The target was an acyl carrier protein from Bacillales, possibly a single domain of it.

Target sequence: MTQTHVLTPNFESFASAVAERLNLDAEKIQPDAFWVRDVGVSSVDIVKVVMLIRQKFGVKVPTTAAGKIKTVQDAFQLLEGAFA

Starting minibinder, 94 residues: STFEERPVRVMERILDHPRPEVNRSRELTLTLAEVFQDVMEQEFGSAKAFENSLVNALENAAKKVKDPKVKKTLLKMAKLAKKLVKEEFADLNN

The two are predicted to dock like this:
Amino acid sequence: MTQTHVLTPNFESFASAVAERLNLDAEKIQPDAFWVRDVGVSSVDIVKVVMLIRQKFGVKVPTTAAGKIKTVQDAFQLLEGAFA
Amino acid sequence: STFEERPVRVMERILDHPRPEVNRSRELTLTLAEVFQDVMEQEFGSAKAFENSLVNALENAAKKVKDPKVKKTLLKMAKLAKKLVKEEFADLNN
Repeated sequence: MTQTHVLTPNFESFASAVAERLNLDAEKIQPDAFWVRDVGVSSVDIVKVVMLIRQKFGVKVPTTAAGKIKTVQDAFQLLEGAFA
Repeated sequence: STFEERPVRVMERILDHPRPEVNRSRELTLTLAEVFQDVMEQEFGSAKAFENSLVNALENAAKKVKDPKVKKTLLKMAKLAKKLVKEEFADLNN
């Protein structure tokens, strides 16, 4: 059924949403980038990513999973796994 | 913007305030992830109901955290929340 719009995340749409929400250069949002070291956000800014995943994609991120987010791919995999 | 988007914007504005003394705090990050997601799950009939829920959640979290810098930060966030709710909902006349 192609007429039903299910919000199925892909990395590009996720990275674009993150860049817009955190006011970042999208070029910094690479799968292997570490949020704090490479992207340059504070560890508290990871909360914004968790909130974005909840708000835009409807996925609640458990606290234990939030604590394991180190790279951009870590966050995307949590989102992607909820839709798999 | 819709009423439901305004609570998320308030919480994001709280996070935007620079806090270099706790910018690497795992305890603060985990606490806020839990508190803000719990608030986001609720539906609010008014700006005041949202304000009360967010402020109470931040103050209750401040009672439970171990690091005094995190506790102080959460209490400051609760005070900031009161100000930001008033600003974000100022154009709603009730």

The site was mostly helical. It included the target's hydrophobic V44, V47, V50 and M51, along with polar and charged residues such as R21, S42, S43, K48, R54 and K60. All structures and outcomes here were computed, not measured.

Each variant was made from, and compared with, the best design so far, called the template. Edits always refer to the binder, and the partners they touch belong to the target.

## Variant 1

E12R/L32Y/Q37H replaced E12's salt bridge to target R21, L32's contact with V47, and Q37's contacts with V50 and V61. The variant was predicted to bind far worse. It could not be placed reliably on the target. Repulsion from R21 or crowding near V47 may have contributed.

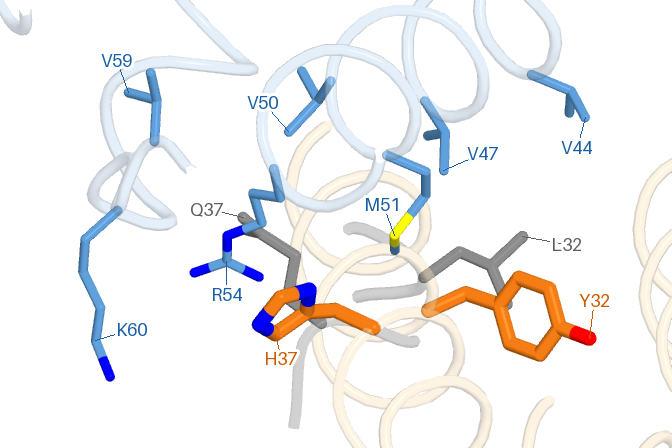
Q37H and L32Y, with old side chains gray, new ones orange, and target residues including V47, V50 and K60 blue. In every panel, a dashed line is a polar contact in that particular model; the discussion ignores those that don't recur across predictions.

## Variant 2

M11K/V22I changed two helix 1 residues: M11 lay against target M51, and V22 grazed V44. The pair was expected to make a far looser binder. No dependable complex emerged, perhaps because lysine brought a charge to a hydrophobic contact.

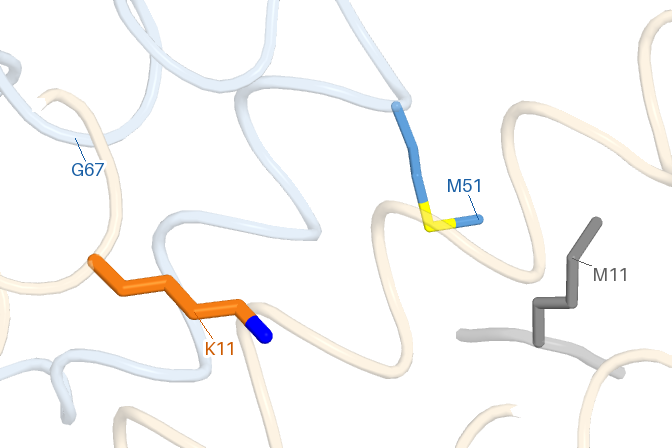
M11K, with the variant laid onto the template's pose, shown with target M51 and G67.

## Variant 3

In R24H/L32Q/F36V, the old arginine had brushed target V36 and S43, the leucine had lain against V47, and the phenylalanine had rested on M51. The variant was predicted to bind far less favorably than the template. Its position was uncertain, plausibly because a polar glutamine and a small valine covered the hydrophobic patch poorly.

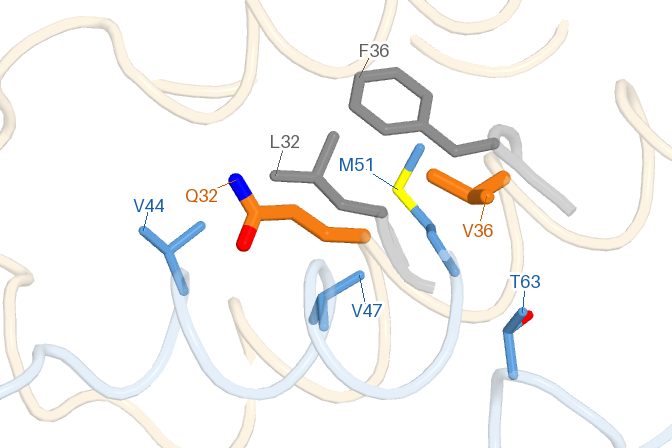
F36V and L32Q with target V44, V47, M51 and T63.

## Variant 4

L15I/D38E/M40R altered L15, against target V47 and K48; D38, salt-bridged to K60; and M40, against M51, R54 and Q55. Predicted binding was worse. I15 added a contact with V44, but E38 lost the salt bridge and R40 sat close to the like-charged R54. The cost was probably electrostatic.

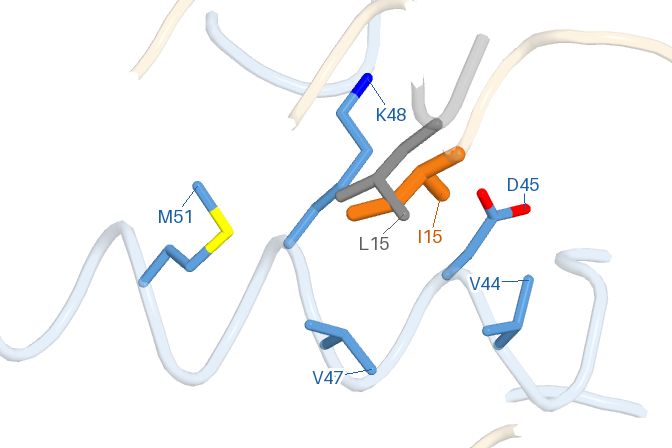
L15I with target V44, V47 and K48.

## Variant 5

E12M/L15F/F36L changed the binder's partners for target R21 (E12), V47 and K48 (L15), and M51 (F36). The computed result was a far looser binder than the template. Without a trustworthy complex, the cause remained unclear, though hydrophobic side chains of different shapes are often not interchangeable.

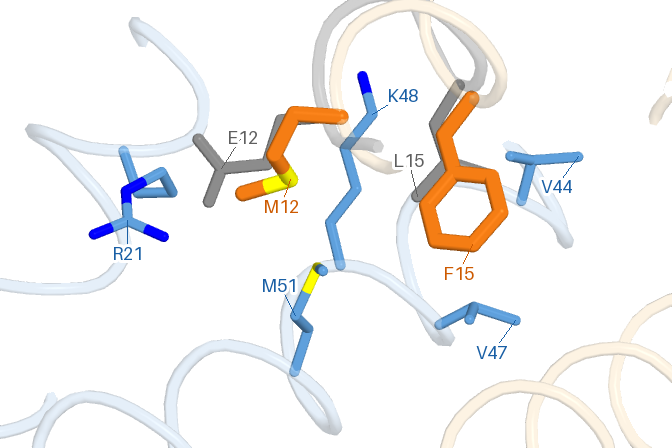
L15F and E12M with target R21, V47 and K48.

## Variant 6

L15K/T29I replaced the leucine on target V47 and K48, and a threonine hydrogen-bonded to the S43 backbone. Modelled binding was far less favorable, and no arrangement was convincing. Isoleucine has no hydroxyl to make that bond, and lysine presumably suited the nonpolar V47 poorly.

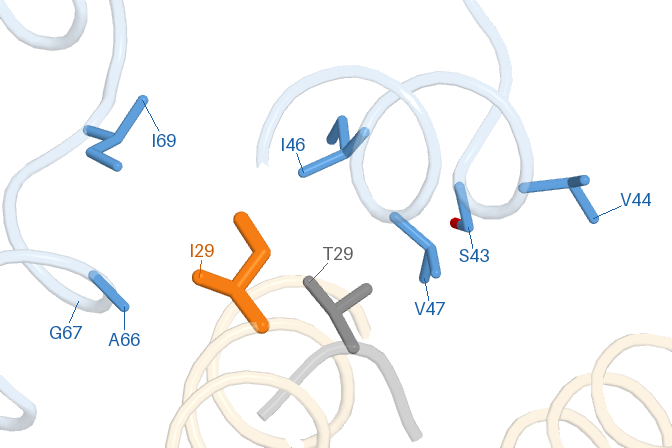
T29I with target S43, V47 and A66.

## Variant 7

Before A33I/F36Y/M40Q, A33 had only skimmed target V47, V50 and A66, F36 had touched M51, and M40 had met M51, R54 and Q55. The variant was predicted to bind better and became the template. I33 settled against all three of alanine's neighbors, Y36 kept M51, and Q40 kept R54. Filling spare hydrophobic space was a likely benefit, although no edit was tested alone.

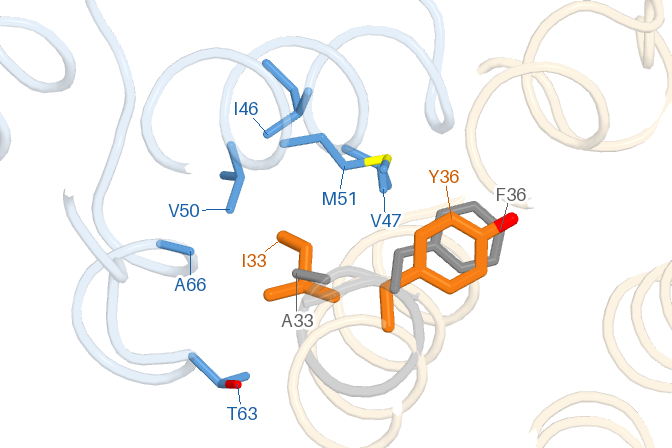
A33I and F36Y with target V47, V50, M51 and A66.

## Variant 8

N23L/L30V changed N23, which touched target S42 and shared a backbone hydrogen bond with S43, and L30, which lay against G67. The edits were expected to loosen binding. L23 gained contact and a backbone bond with V44, while V30 hardly reached T63 and G67. The shorter valine, or leucine beside polar groups, may have outweighed the gains.

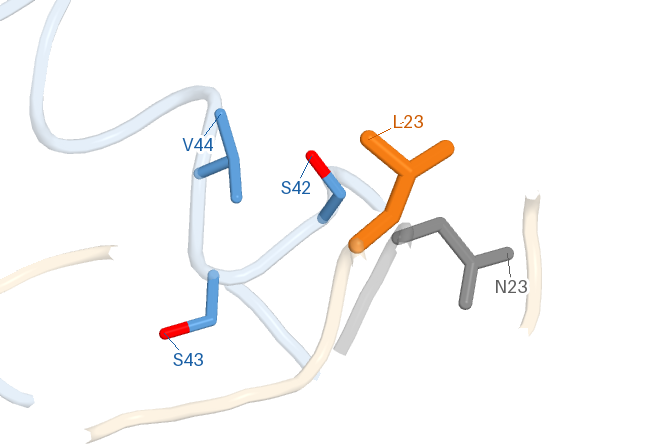
N23L with target S42, S43 and V44.

## Variant 9

P18Y/N23D replaced a proline with no lasting target contact and the asparagine beside target S42 and S43. The variant was predicted to bind more favorably, and both edits were carried forward. D23 hydrogen-bonded to S42 and the backbones of S43 and V44, while Y18 found no steady partner. Aspartate suits the exposed backbone NH groups at the start of a helix, which may explain the gain, but an indirect effect of Y18 remained possible.

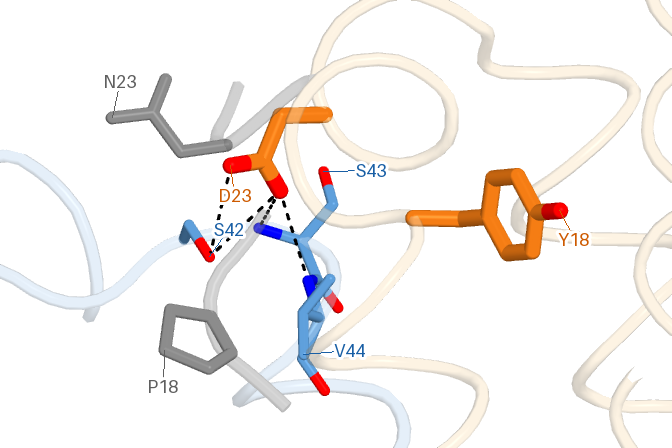
N23D and P18Y with target S42, S43 and V44.

## Variant 10

L15I/D23G/E34K/Q37L altered L15's contacts with target V44 and V47, D23's hydrogen bonds, and E34's faint touch on T63. Q37 had met V50, K60 and V61, bonding to the V61 backbone. The variant was predicted to bind worse. I15 kept its partners and K34 reached T63, but G23 only grazed S43 and L37 retained just V50. Lost hydrogen bonds and glycine's flexibility were plausible costs.

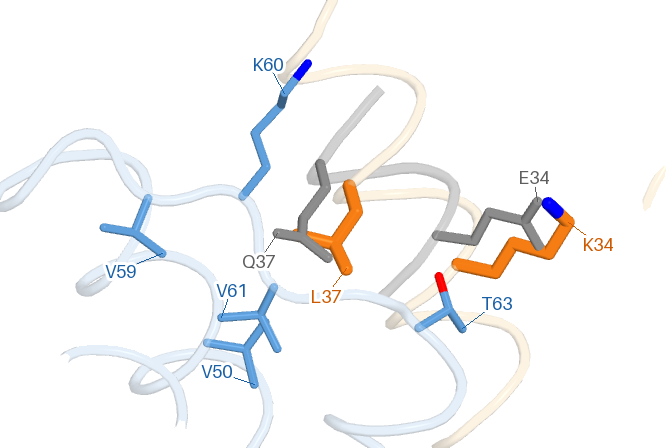
Q37L and E34K with target V50, K60, V61 and T63.

## Variant 11

L30E/Y36V/Q40E/E41K changed helix 2, where L30 touched target T63, Y36 touched M51, Q40 met M51 and R54, and E41 lay against R54 and salt-bridged K60. The modelled binder was looser. The first three positions kept their neighbors, but Q40's hydrogen bond to the M51 backbone vanished, as did the salt bridges from binder positions 38 and 41. Reversing a charge beside target K60 probably hurt.

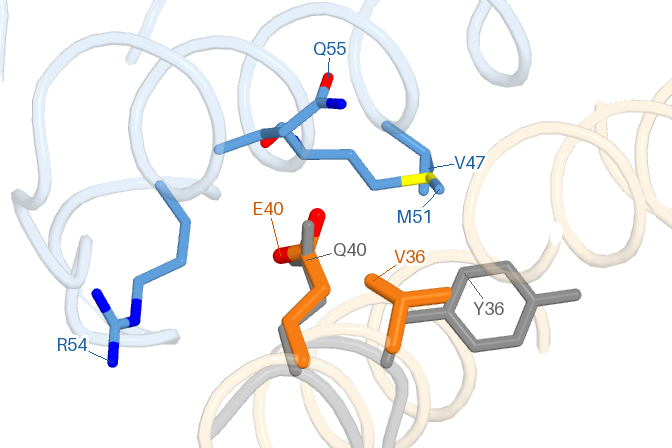
Q40E and Y36V with target V47, M51, R54 and Q55.

## Variant 12

L15W/R19H/T29V/E41L replaced L15 on target V44 and V47, R19 bonded to S42 and D45, T29 skimming S43 and V47, and E41 paired with K60. Computed binding was far less favorable. W15 shifted to M51, H19 touched only V44, V29 stayed marginal, and L41 had no steady partner. Broken salt bridges and an oversized ring likely contributed.

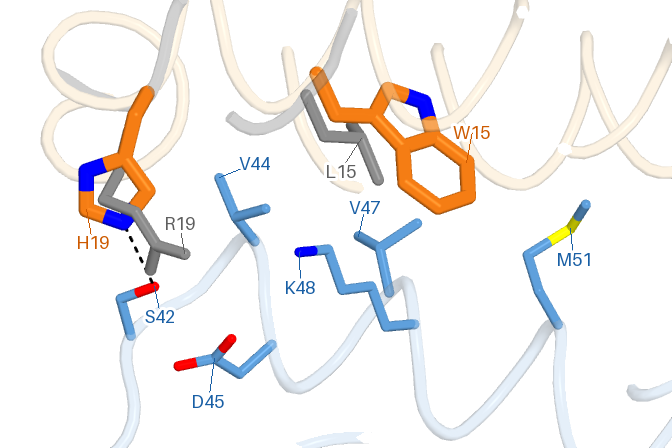
R19H and L15W with target S42, V44, D45 and M51.

## Variant 13

E5D/D23A/Y36F changed E5, faintly touching target Q55; D23, bonded to S42, S43 and V44; and Y36, against M51. The variant was predicted to bind about equally, and the template was retained. A23 lost aspartate's bonds, but D5 bonded to Q55, binder V22 and T29 bonded to S43, and F36 kept M51. The new bonds may have compensated, so D23 did not appear indispensable.

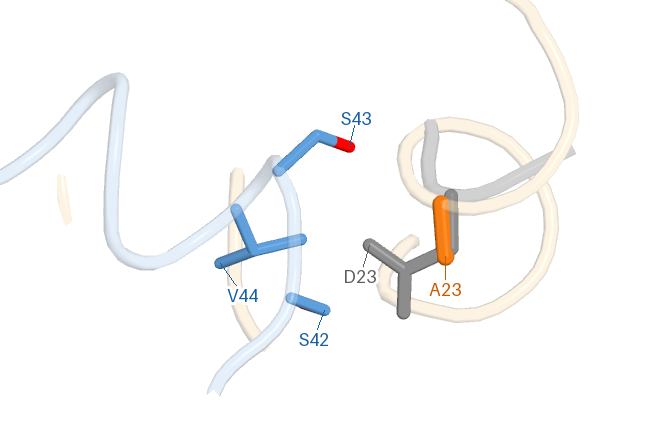
D23A with target S42, S43 and V44.

## Variant 14

In P7Q/E12Y/Y36F/P68K, neither proline had a steady target contact. E12 had salt-bridged target R21 and touched K48 and M51, and Y36 had touched M51. The edits were expected to make a tighter binder, which became the template. Y12 lay against R21, K48 and M51 and hydrogen-bonded to R21 and the K48 backbone. F36 kept M51, while Q7 and K68 stayed off the interface. Tyrosine's ring and hydroxyl plausibly suited this mixed surface, though their contribution was not isolated.

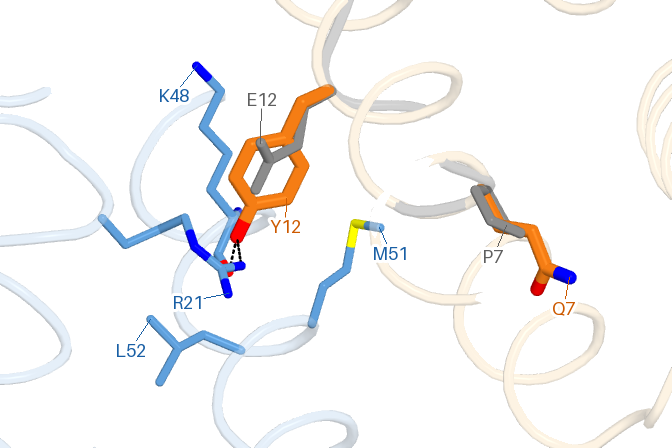
E12Y and P7Q with target R21, K48, M51 and L52.

## Variant 15

E5W/I33L/Q40T replaced E5, bonded to target Q55 and K56; I33, against V47, T63 and A66; and Q40, touching R54 and bonded to the M51 backbone. The variant was predicted to bind less favorably than the template. W5 moved to R21, L33 traded T63 for V50, and T40 touched R54 and Q55. Binder Y12 also lost its hydrogen bond to R21, so forfeited polar contacts were a likely cause.

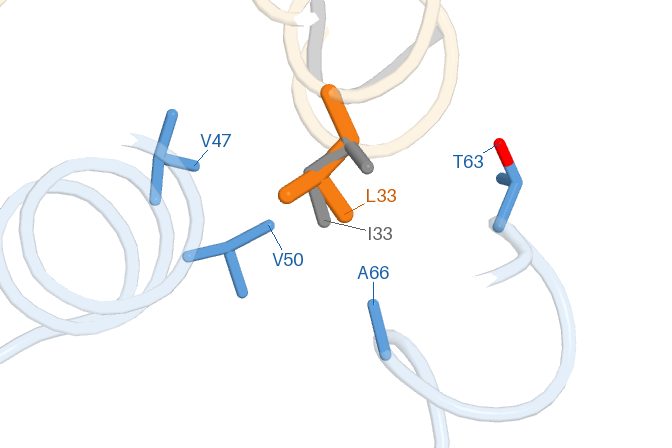
I33L with target V47, V50, T63 and A66.

## Variant 16

E5Y/Y12W/D23L/T29V changed residues bonded to target Q55 and K56 (E5), R21 and K48 (Y12), and S42 through V44 (D23), plus T29, which grazed S43 and V47. Predicted binding was far worse. Y5 touched R21, W12 spread to L22, L23 met V44, and V29 remained marginal. None made a hydrogen bond or salt bridge to the target, and nonpolar contact apparently could not substitute.

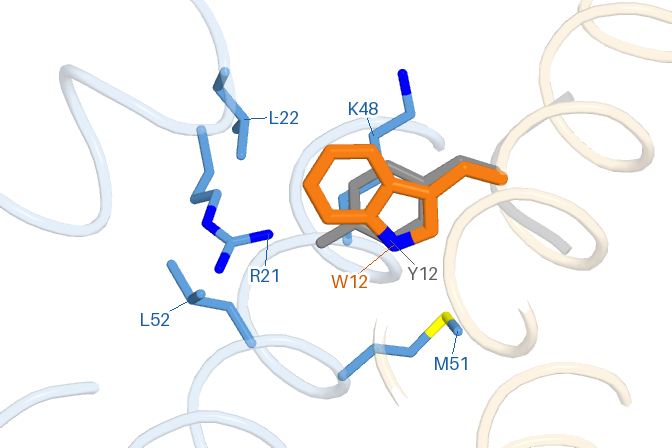
Y12W with target R21, L22, K48 and M51.

## What the predictions favored

Variant 14 was the best design, with a confidently modelled interface and far better predicted binding than the start. It carried P7Q/E12Y/P18Y/N23D/A33I/M40Q/P68K, position 36 having returned to phenylalanine.

Final sequence: STFEERQVRVMYRILDHYRPEVDRSRELTLTLIEVFQDVQEQEFGSAKAFENSLVNALENAAKKVKDKKVKKTLLKMAKLAKKLVKEEFADLNN

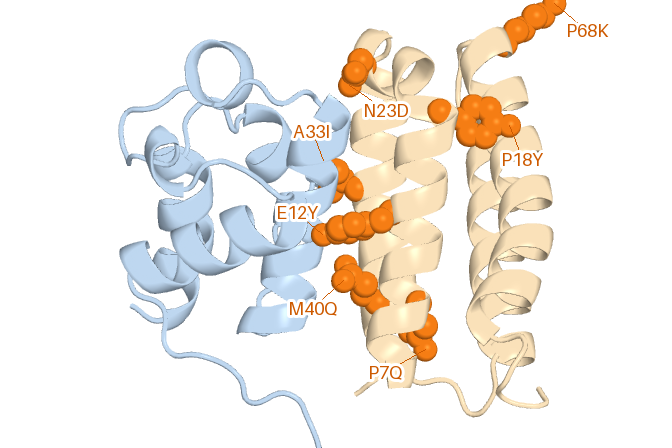
The final complex, with the target pale blue, the binder pale orange, and side chains that differ from the start as orange spheres.

The predictions favored a hydrophobic center, with binder L15 and I33 on target V47, and binder M11 and phenylalanine or tyrosine at 36 on target M51. Around it they favored hydrogen-bonding side chains: Y12 toward target R21 and K48, Q37 and Q40 toward the V61 and M51 backbones, and the more replaceable D23 toward S42 through V44. Complementary charges completed the rim, with binder E5 facing target K56, D16 facing K48, R19 facing D45, and D38 and E41 facing K60.

The predictions argued against positive charges near target R21, R54 or K60, smaller side chains at binder position 36, replacing binder L15, T29 or L32, and trading rim hydrogen bonds for hydrophobic bulk. Because every variant combined edits, each preference remained an inference.